# Editing a minibinder against glucose 1-dehydrogenase

The target was glucose 1-dehydrogenase from Actinomycetes.

Target sequence: MSDRLHGKVALITGGASGIGAGTARRFVSEGARVVIADLQVGAGEALAAELGSAAVFVHTDVTEESNIAAAVDAAVEQFDHLDVMFNNAGIMGAMGPIAKLRSEDVDITFAVNLRATLLGMKHAARVMIPRRKGVILSTSSPAGVMGGVGPHAYSATKAGIIGLTQSVAAELRPHGIRVNAVIPGAVVSAMTADLTAGGADDIDGARASLGRTALMNRPGTPEDIAAAALYLVSDEAAFVTGIALPVDAGMTRAGGTAPFSTGRYEEPSSVLHAGLRG

Starting binder sequence: SSPKEDLLKYVKKLKEKYKKKDKKSPKNKRIIKIAEDLIEYLKKNPDDPITIFVVLLTLSHILEGKI

This is the structural model for those sequences.
């Protein structure tokens, strides 16, 4: 019986949709209990009802530190402790040319994506350090590790999450607490399919079309990210801390076209090097 | 159809959906402008994983109210 998170308690911000919801489902299926922390009351309550006694929903605005603290406290109150903090809430935020960005849009982008992640780490550590046990996970982005794939403020926050991950991992390692990030690639969700009037029929069409990309012949899903999150927060990752794991079918690390082994080079060349031995 | 063609279809539907809403809403105007920018982005860029990522990132955030 696979029960990789048996008895573990997880808190997921941005947990009512997309990657957050997929992760909540996967963690419960592996024996965890989950606090779903989100602004989306309807979606969050529906997911908690779906997951039954293993989940509770907490209405959480991550720009308010008191809301983050209350969500952490709810995990302790409802489920006795917190083993996993997943800082997943985020927004695109400020958009436009660098010279024209509105500072108030930048401020909210930083507040939701970066400040909230730091404060999630703060309040998770508050309850994990006394137990000398826990895992903190955060959602970064390809925009945090490469240029030209996200808005400027968003990209800064996603790079900042990687720095926070490394910095906080170093502090918390002596306490038996691990700190990592995931870097999700292109993901297709049920919300993406709602772009069309067709709904379910368009989901199949979108998945089939995106499956024709060169990246592993299918689009990524929330379940692909949830599987990586599961590994990182499980005891199987006991020696893994301070990393940002790409879950992107090679987009950020293997995005090249392999020009020396494909096309004109599919036939191997005969390169013979006379060695001194022979 | 190609991923660009499918994404163009979805972005155009999104644009038309928001054009039928309150035209004075700053949020609706922002979403329409983003959709127009994504259409131009898709036209100017190759049918490759980075292009797909940029468009899907933006669409996901619009739909989740995270713009």
């Amino acid at each position: 019986m696979s029960d990789r998170l048996h008895g573990k308690v997880a808190l997921i911000t941005g947990g009512a949709s997309g990657i957050g919801a997929g992760t909540a489902r996967r963690f419960v299926s592996e024996g965890a209990r989950v606090v779903i922390a989100d602004l989306q009351v309807g979606a969050g309550e529906a997911l908690a009802a779906e997951l039954g006694s293993a989940a509770v929903f907490v209405h959480t605005d991550v720009t308010e530190e008191s809301n983050i603290a209350a969500a952490v406290d709810a995990a302790v109150e409802q489920f006795d402790h917190l083993d996993v903090m997943f800082n997943n809430a985020g927004i695109m935020g400020a958009m436009g040319p660098i010279a024209k960005l509105r500072s108030e849009d930048v401020d909210i982008t930083f507040a939701v994506n970066l400040r909230a992640t730091l404060l999630g780490m703060k309040h998770a550590a508050r309850v994990m350090i006394p137990r000398r046990k826990g895992v903190i996970l955060s959602t970064s982005s390809p925009a945090g590790v490469m240029g030209g794939v996200g808005p400027h403020a968003y990209s800064a926050t996603k790079a900042g999450i990687i720095g926070l991950t490394q910095s906080v991992a170093a502090e918390l390692r002596p306490h038996g607490i691990r700190v990592n990030a995931v870097i999700p690639g292109a993901v297709v969700s049920a919300m993406t399919a709602d772009l069309t009037a067709g709904g379910a029929d368009d989901i199949d069409g979108a998945r089939a079309s995106l499956g024709r990309t060169a990246l592993m012949n299918r689009p990524g899903t929330p379940e692909d990210i949830a599987a990586a999150a599961l590994y990182l927060v499980s005891d199987e990752a006991a020696f893994v801390t301070g990393i940002a794991l790409p879950v992107d079918a090679g987009m950020t690390r293997a995005g090249g076209t392999a020009p020396f082994s494909t096309g004109r080079y599919e036939e191997p060349s005969s390169v013979l090097h006379a060695g001194l031995r022979g | 159809s190609s991923p660009k063609e499918d994404l163009l279809k979805y972005v155009k539907k999104l644009k038309e959906k928001y054009k039928k809403k309150d035209k004075k809403s700053p949020k609706n105007k922002r979403i329409i402008k983003i959709a127009e920018d994504l259409i131009e982005y898709l036209k100017k860029n190759p049918d490759d994983p980075i292009t797909i990522f940029v468009v899907l990132l933006t669409l996901s955030h619009i739909l989740e109210g995270k713009i």

All structures and changes in binding described here were predicted by computation, and none was confirmed by measurement.

## 1. Leu59, Leu63 and Lys66

Introducing arginine in place of the binder's Leu59, glycine in place of Leu63 and arginine in place of Lys66 lowered predicted binding relative to the starting design. Leu63, in helix 3, had rested against the target's Met191, Thr192 and Leu195, a surface that glycine has no side chain to cover. The variant could not be placed reliably, and no single edit could be blamed.

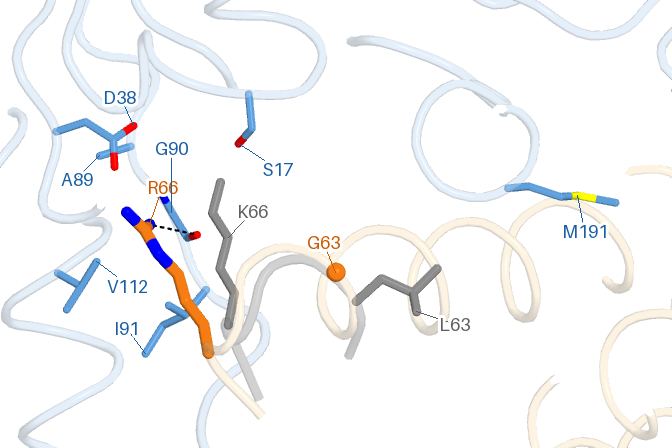
Arginine in place of Lys66 and glycine in place of Leu63 near the target's Ile91 and Met191, with old side chains gray, new ones orange and target residues blue. Each close-up shows one of several predicted models, with close polar atoms joined by dashes; the text goes by what most predictions agree on, which may be fewer bonds.

## 2. Tyr10

Glutamate in place of Tyr10 was flagged for a predicted loss of affinity. The tyrosine, in helix 1, had lain against the target's Leu195 and Thr196. The new pose was uncertain, but a charged carboxylate probably suited this largely nonpolar patch poorly.

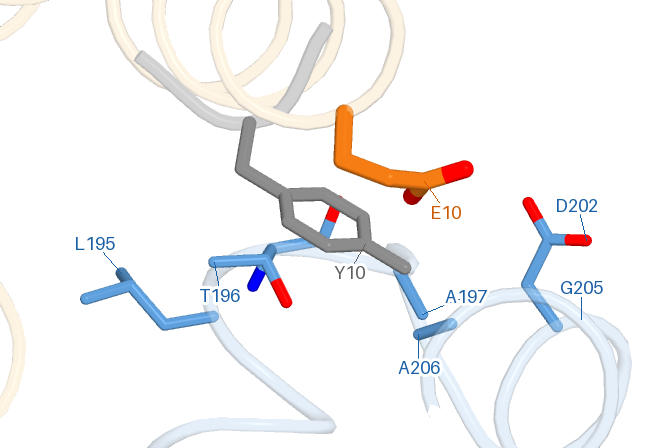
Glutamate in place of Tyr10, with the target's Leu195 and Thr196.

## 3. Ser1, Val54 and Leu63

With aspartate in place of Ser1, leucine in place of Val54 and arginine in place of Leu63, the target was predicted to be bound worse than by the running best. Ser1's backbone had hydrogen-bonded to the target's Arg212, and Val54 had touched its Val149. No dependable pose emerged. A charge at the greasy Leu63 site was one plausible cause, though it was not tested alone.

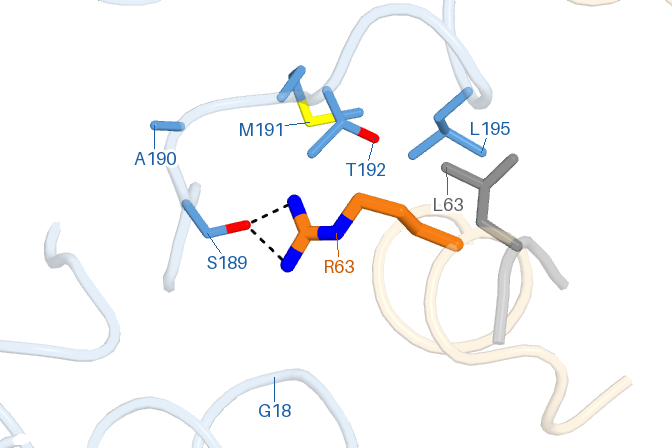
Arginine in place of Leu63, with the target's Met191, Thr192 and Leu195.

## 4. Phe53, Leu56 and Glu64

Introducing methionine in place of Phe53, histidine in place of Leu56 and lysine in place of Glu64 brought a predicted decline in binding. Phe53 had filled a pocket formed by the target's Pro142, Val149, Gly185, Ala186 and Met251. Losing that ring, making position 56 polar or reversing the charge at 64 could each have mattered, and the pose was too uncertain to say more.

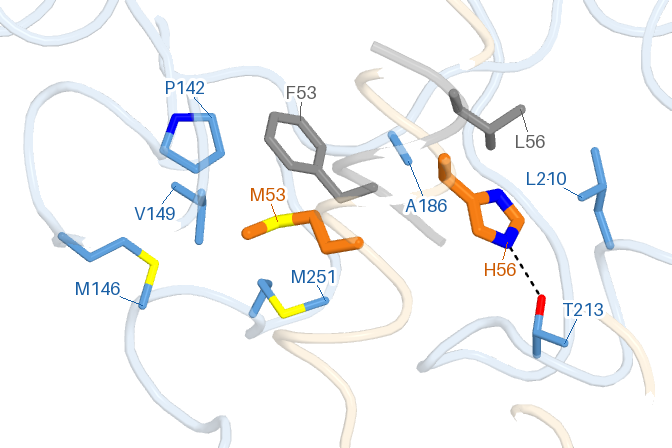
Methionine in place of Phe53 and histidine in place of Leu56, with the target's Pro142, Val149, Ala186 and Met251.

## 5. Glu64

Tyrosine in place of Glu64 was marked as a predicted affinity loss. The glutamate, late in helix 3, had hydrogen-bonded to the target's Ser17 and touched its Met191. The variant found no trustworthy placement, perhaps because a rigid ring could not reproduce the carboxylate's bond.

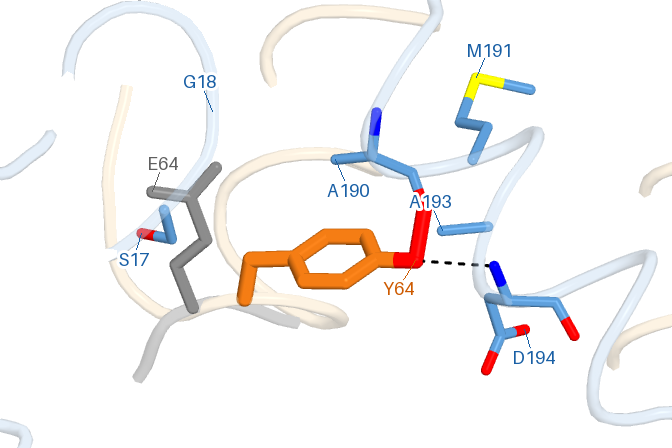
Tyrosine in place of Glu64, with the target's Ser17 and Met191.

## 6. Tyr10

With phenylalanine in place of Tyr10, binding was expected to be weaker than for the running best. The pose became unreliable even though only a hydroxyl had been removed. Tyrosine's contacts with the target's Leu195 and Thr196 included no hydrogen bond, so they did not explain the result.

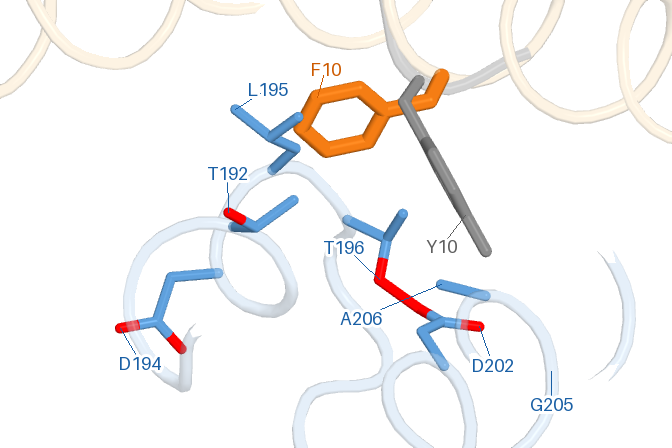
Phenylalanine in place of Tyr10, overlaid on the earlier design's pose near the target's Leu195 and Thr196.

## 7. Asp6, Leu7 and Leu59

Introducing proline in place of Asp6, arginine in place of Leu7 and glutamate in place of Leu59 reduced predicted binding. Asp6 had formed a hydrogen bond with the target's Ser209 and a salt bridge with its Arg212. Leu7 had met the target's Leu210, and Leu59 had grazed its Leu195. Charging both leucines may have been costly, but the edits were not separated and the new contacts were unresolved.

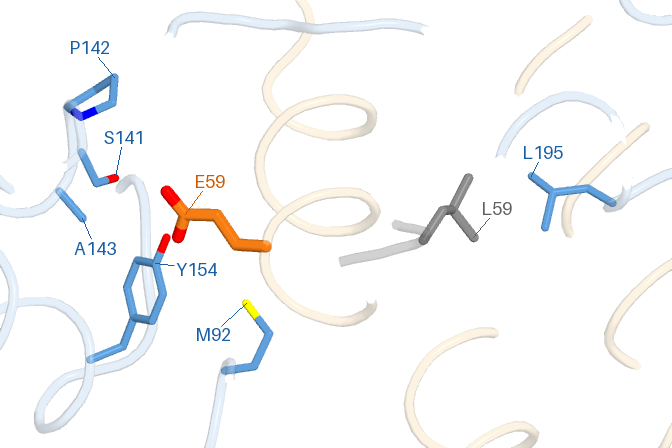
Glutamate in place of Leu59, overlaid on the earlier design's pose, with the target's Met92, Tyr154 and Leu195.

## 8. Lys66

Isoleucine in place of Lys66 was flagged for lower computed affinity and yielded no credible pose. This loop lysine had leaned on the target's Ile91 and made a backbone-to-backbone hydrogen bond with its Met92. Isoleucine could in principle do both, so the contacts left the loss unexplained.

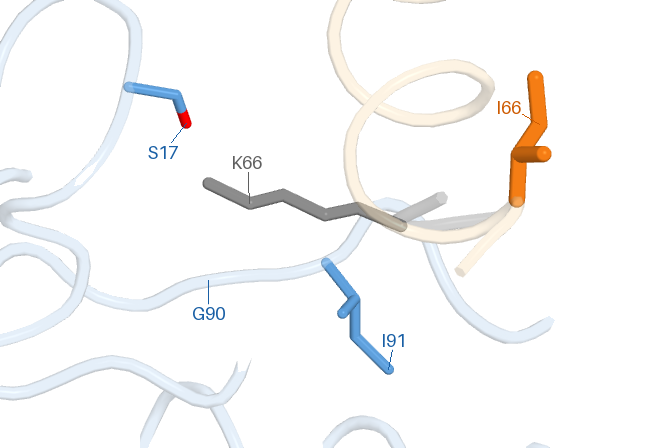
Isoleucine in place of Lys66, overlaid on the earlier design's pose near the target's Gly90 and Ile91.

## 9. Arg30

With glutamate in place of Arg30, the target was predicted to be held less well than by the running best. The arginine had reached from helix 2 to hydrogen-bond with the backbone of the target's Gly93. The new arrangement was uncertain, but glutamate cannot donate to a backbone carbonyl, which probably cost that bond.

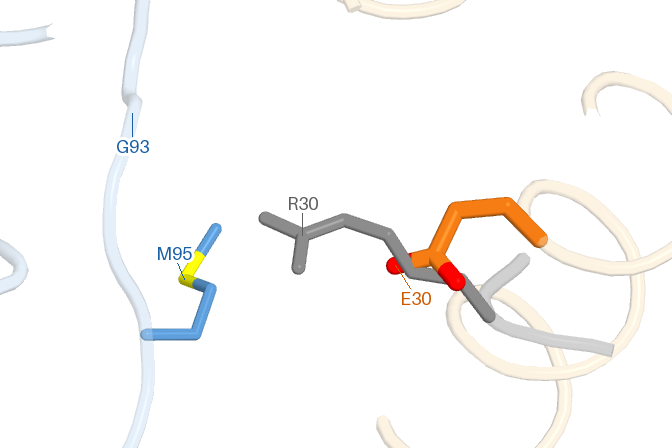
Glutamate in place of Arg30, with the target's Gly93 and Met95.

## 10. Ile52

Introducing proline in place of Ile52 weakened modelled binding and left the pose in doubt. The isoleucine had only brushed the target's Leu210 and Thr213. Proline lacks the amide hydrogen that a helix relies on, so it may have distorted helix 3 right beside Phe53.

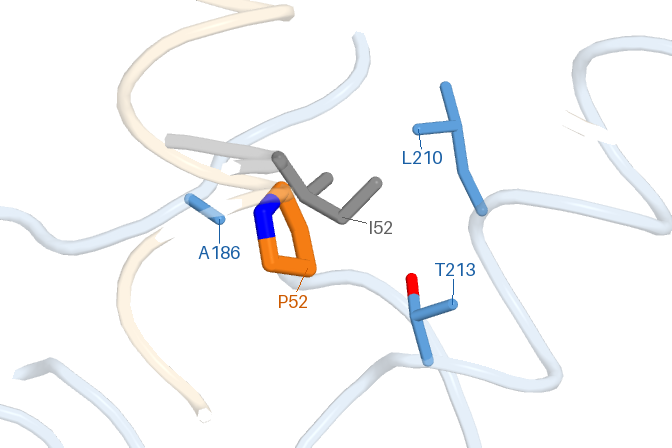
Proline in place of Ile52, with the target's Ala186, Leu210 and Thr213.

## 11. Asp47

Alanine in place of Asp47 was flagged for a predicted affinity gain, and this variant replaced the starting design as the running best. The aspartate, in the loop before helix 3, had made no lasting target contact, and alanine only grazed the target's Thr213. Shedding a charge near the interface may have helped, but so faint a contact explained little.

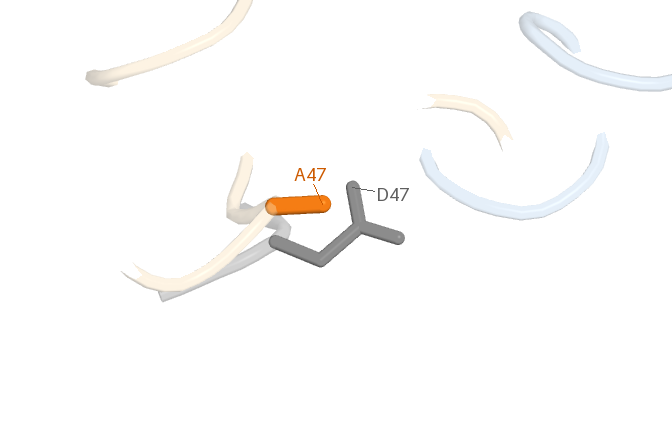
Alanine in place of Asp47, with no target residue near enough to be drawn.

## 12. Glu64

With serine in place of Glu64, binding was predicted to be far worse than for the running best. Glutamate had hydrogen-bonded to the target's Ser17 and, in this background, touched its Ala190. The variant had no reliable pose, and serine was probably too short to reach. Together with the tyrosine and lysine variants, this suggested that the site needed both glutamate's length and its carboxylate.

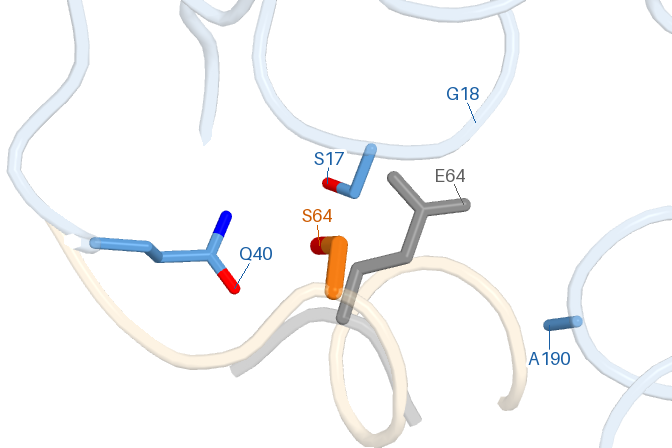
Serine in place of Glu64, with the target's Ser17 and Ala190.

## 13. Phe53

Introducing tyrosine in place of Phe53 produced a decline in predicted binding. The ring kept its pocket contacts and added a hydrogen bond to the target's Ser141, while the binder's Leu56 gained contact with the target's Met191. One inference was that the new bond did not repay the cost of burying a hydroxyl in a mostly nonpolar pocket.

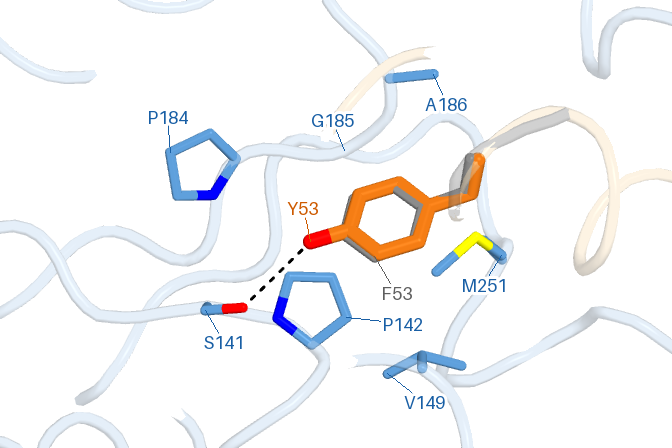
Tyrosine in place of Phe53, with the target's Ser141, Pro142, Val149 and Met251.

## 14. Ser60

Asparagine in place of Ser60 registered as a predicted gain in affinity and joined Ala47 in the running best. Serine, in helix 3, had scarcely reached the target's Val187 and Ala190. The longer amide hydrogen-bonded to the Val187 backbone, a likely source of the gain. The binder's Lys13 and Leu14 also met the target's Leu195, and Glu64 regained the target's Met191, while Pro3 lost contact with the target's Ser209.

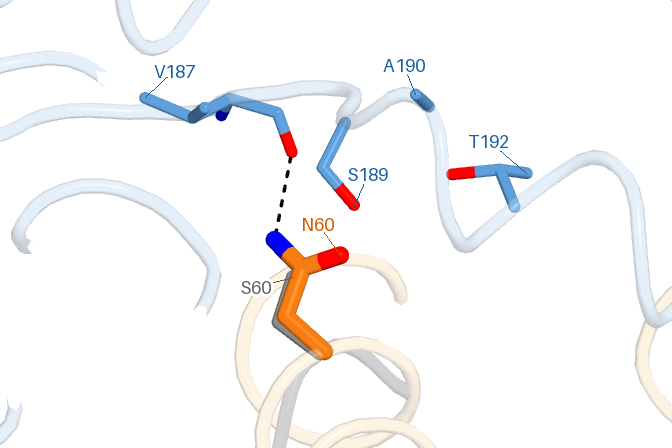
Asparagine in place of Ser60, with the target's Val187 and Ala190.

## 15. Asp6, Val11 and Leu57

With proline in place of Asp6, threonine in place of Val11 and phenylalanine in place of Leu57, the target was predicted to be bound better than by the running best, and all three edits were kept. Pro6 traded a hydrogen bond to the target's Ser209 for close contact with that residue and Ala206. Phe57 kept leucine's contacts with the target's Met92 and Tyr154 and added its Pro151. Position 11 made no steady target contact before or after.

Elsewhere, the binder's Lys13 and His61 lost contact with the target's Leu195 and Tyr154, respectively. Fuller nonpolar packing plausibly helped, but no edit could be credited alone. The result also showed that Pro6, present in variant 7, could be tolerated in a different setting.

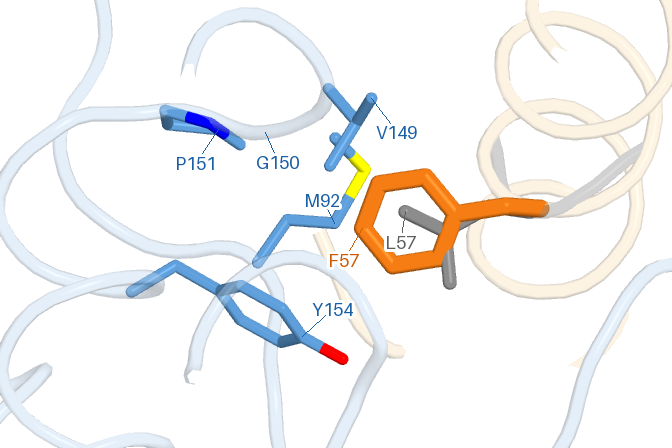
Phenylalanine in place of Leu57, with the target's Met92, Pro151 and Tyr154.

## 16. Phe57

Introducing tyrosine in place of Phe57 lowered predicted binding, so phenylalanine stayed. Tyrosine kept the target's Met92 and Tyr154 but exchanged its Pro151 for Val149, hydrogen-bonding to the Val149 backbone. Accommodating the hydroxyl may have pulled the ring from a better fit.

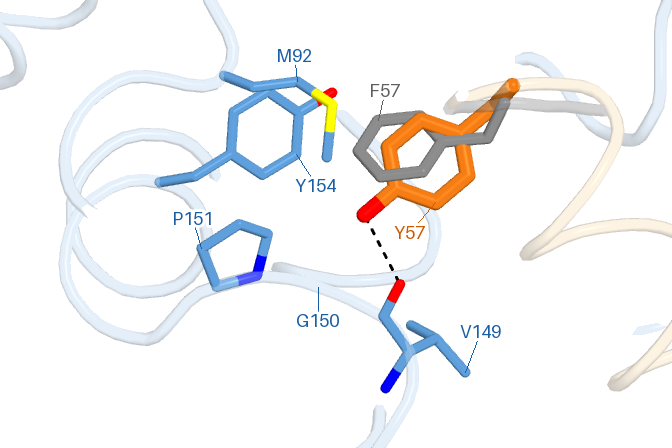
Tyrosine in place of Phe57, with the target's Met92, Val149, Pro151 and Tyr154.

## The final design and what the target favored

Variant 15 was the best overall, carrying Pro6, Thr11, Ala47, Phe57 and Asn60. It had a confidently modelled interface and was predicted to bind far better than the starting design.

Final sequence: SSPKEPLLKYTKKLKEKYKKKDKKSPKNKRIIKIAEDLIEYLKKNPADPITIFVVLFTLNHILEGKI

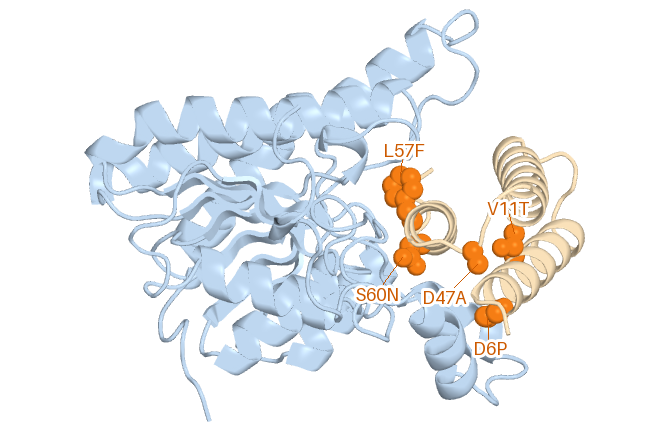
The final complex, with the target pale blue, the binder pale orange and side chains that differ from the start as orange spheres.

The predictions favored a nonpolar face on binder helix 3, with Phe53 in the target's Pro142–Val149–Met251 pocket and Phe57 against its Met92, Pro151 and Tyr154. Around these rings, they favored polar side chains long enough to reach specific partners: Asn60 to the target's Val187 backbone, Glu64 to its Ser17 and Arg30 to its Gly93 backbone. They also favored keeping Tyr10 against the target's Leu195 and Thr196, Lys66 beside its Ile91, and alanine rather than aspartate at binder position 47.

The predictions disfavored tyrosine at binder positions 53 and 57 despite its extra hydrogen bond, proline at 52, and every replacement tried for Glu64. They also argued against charges in place of Leu7, Leu59 and Leu63, though that evidence came only from combined edits.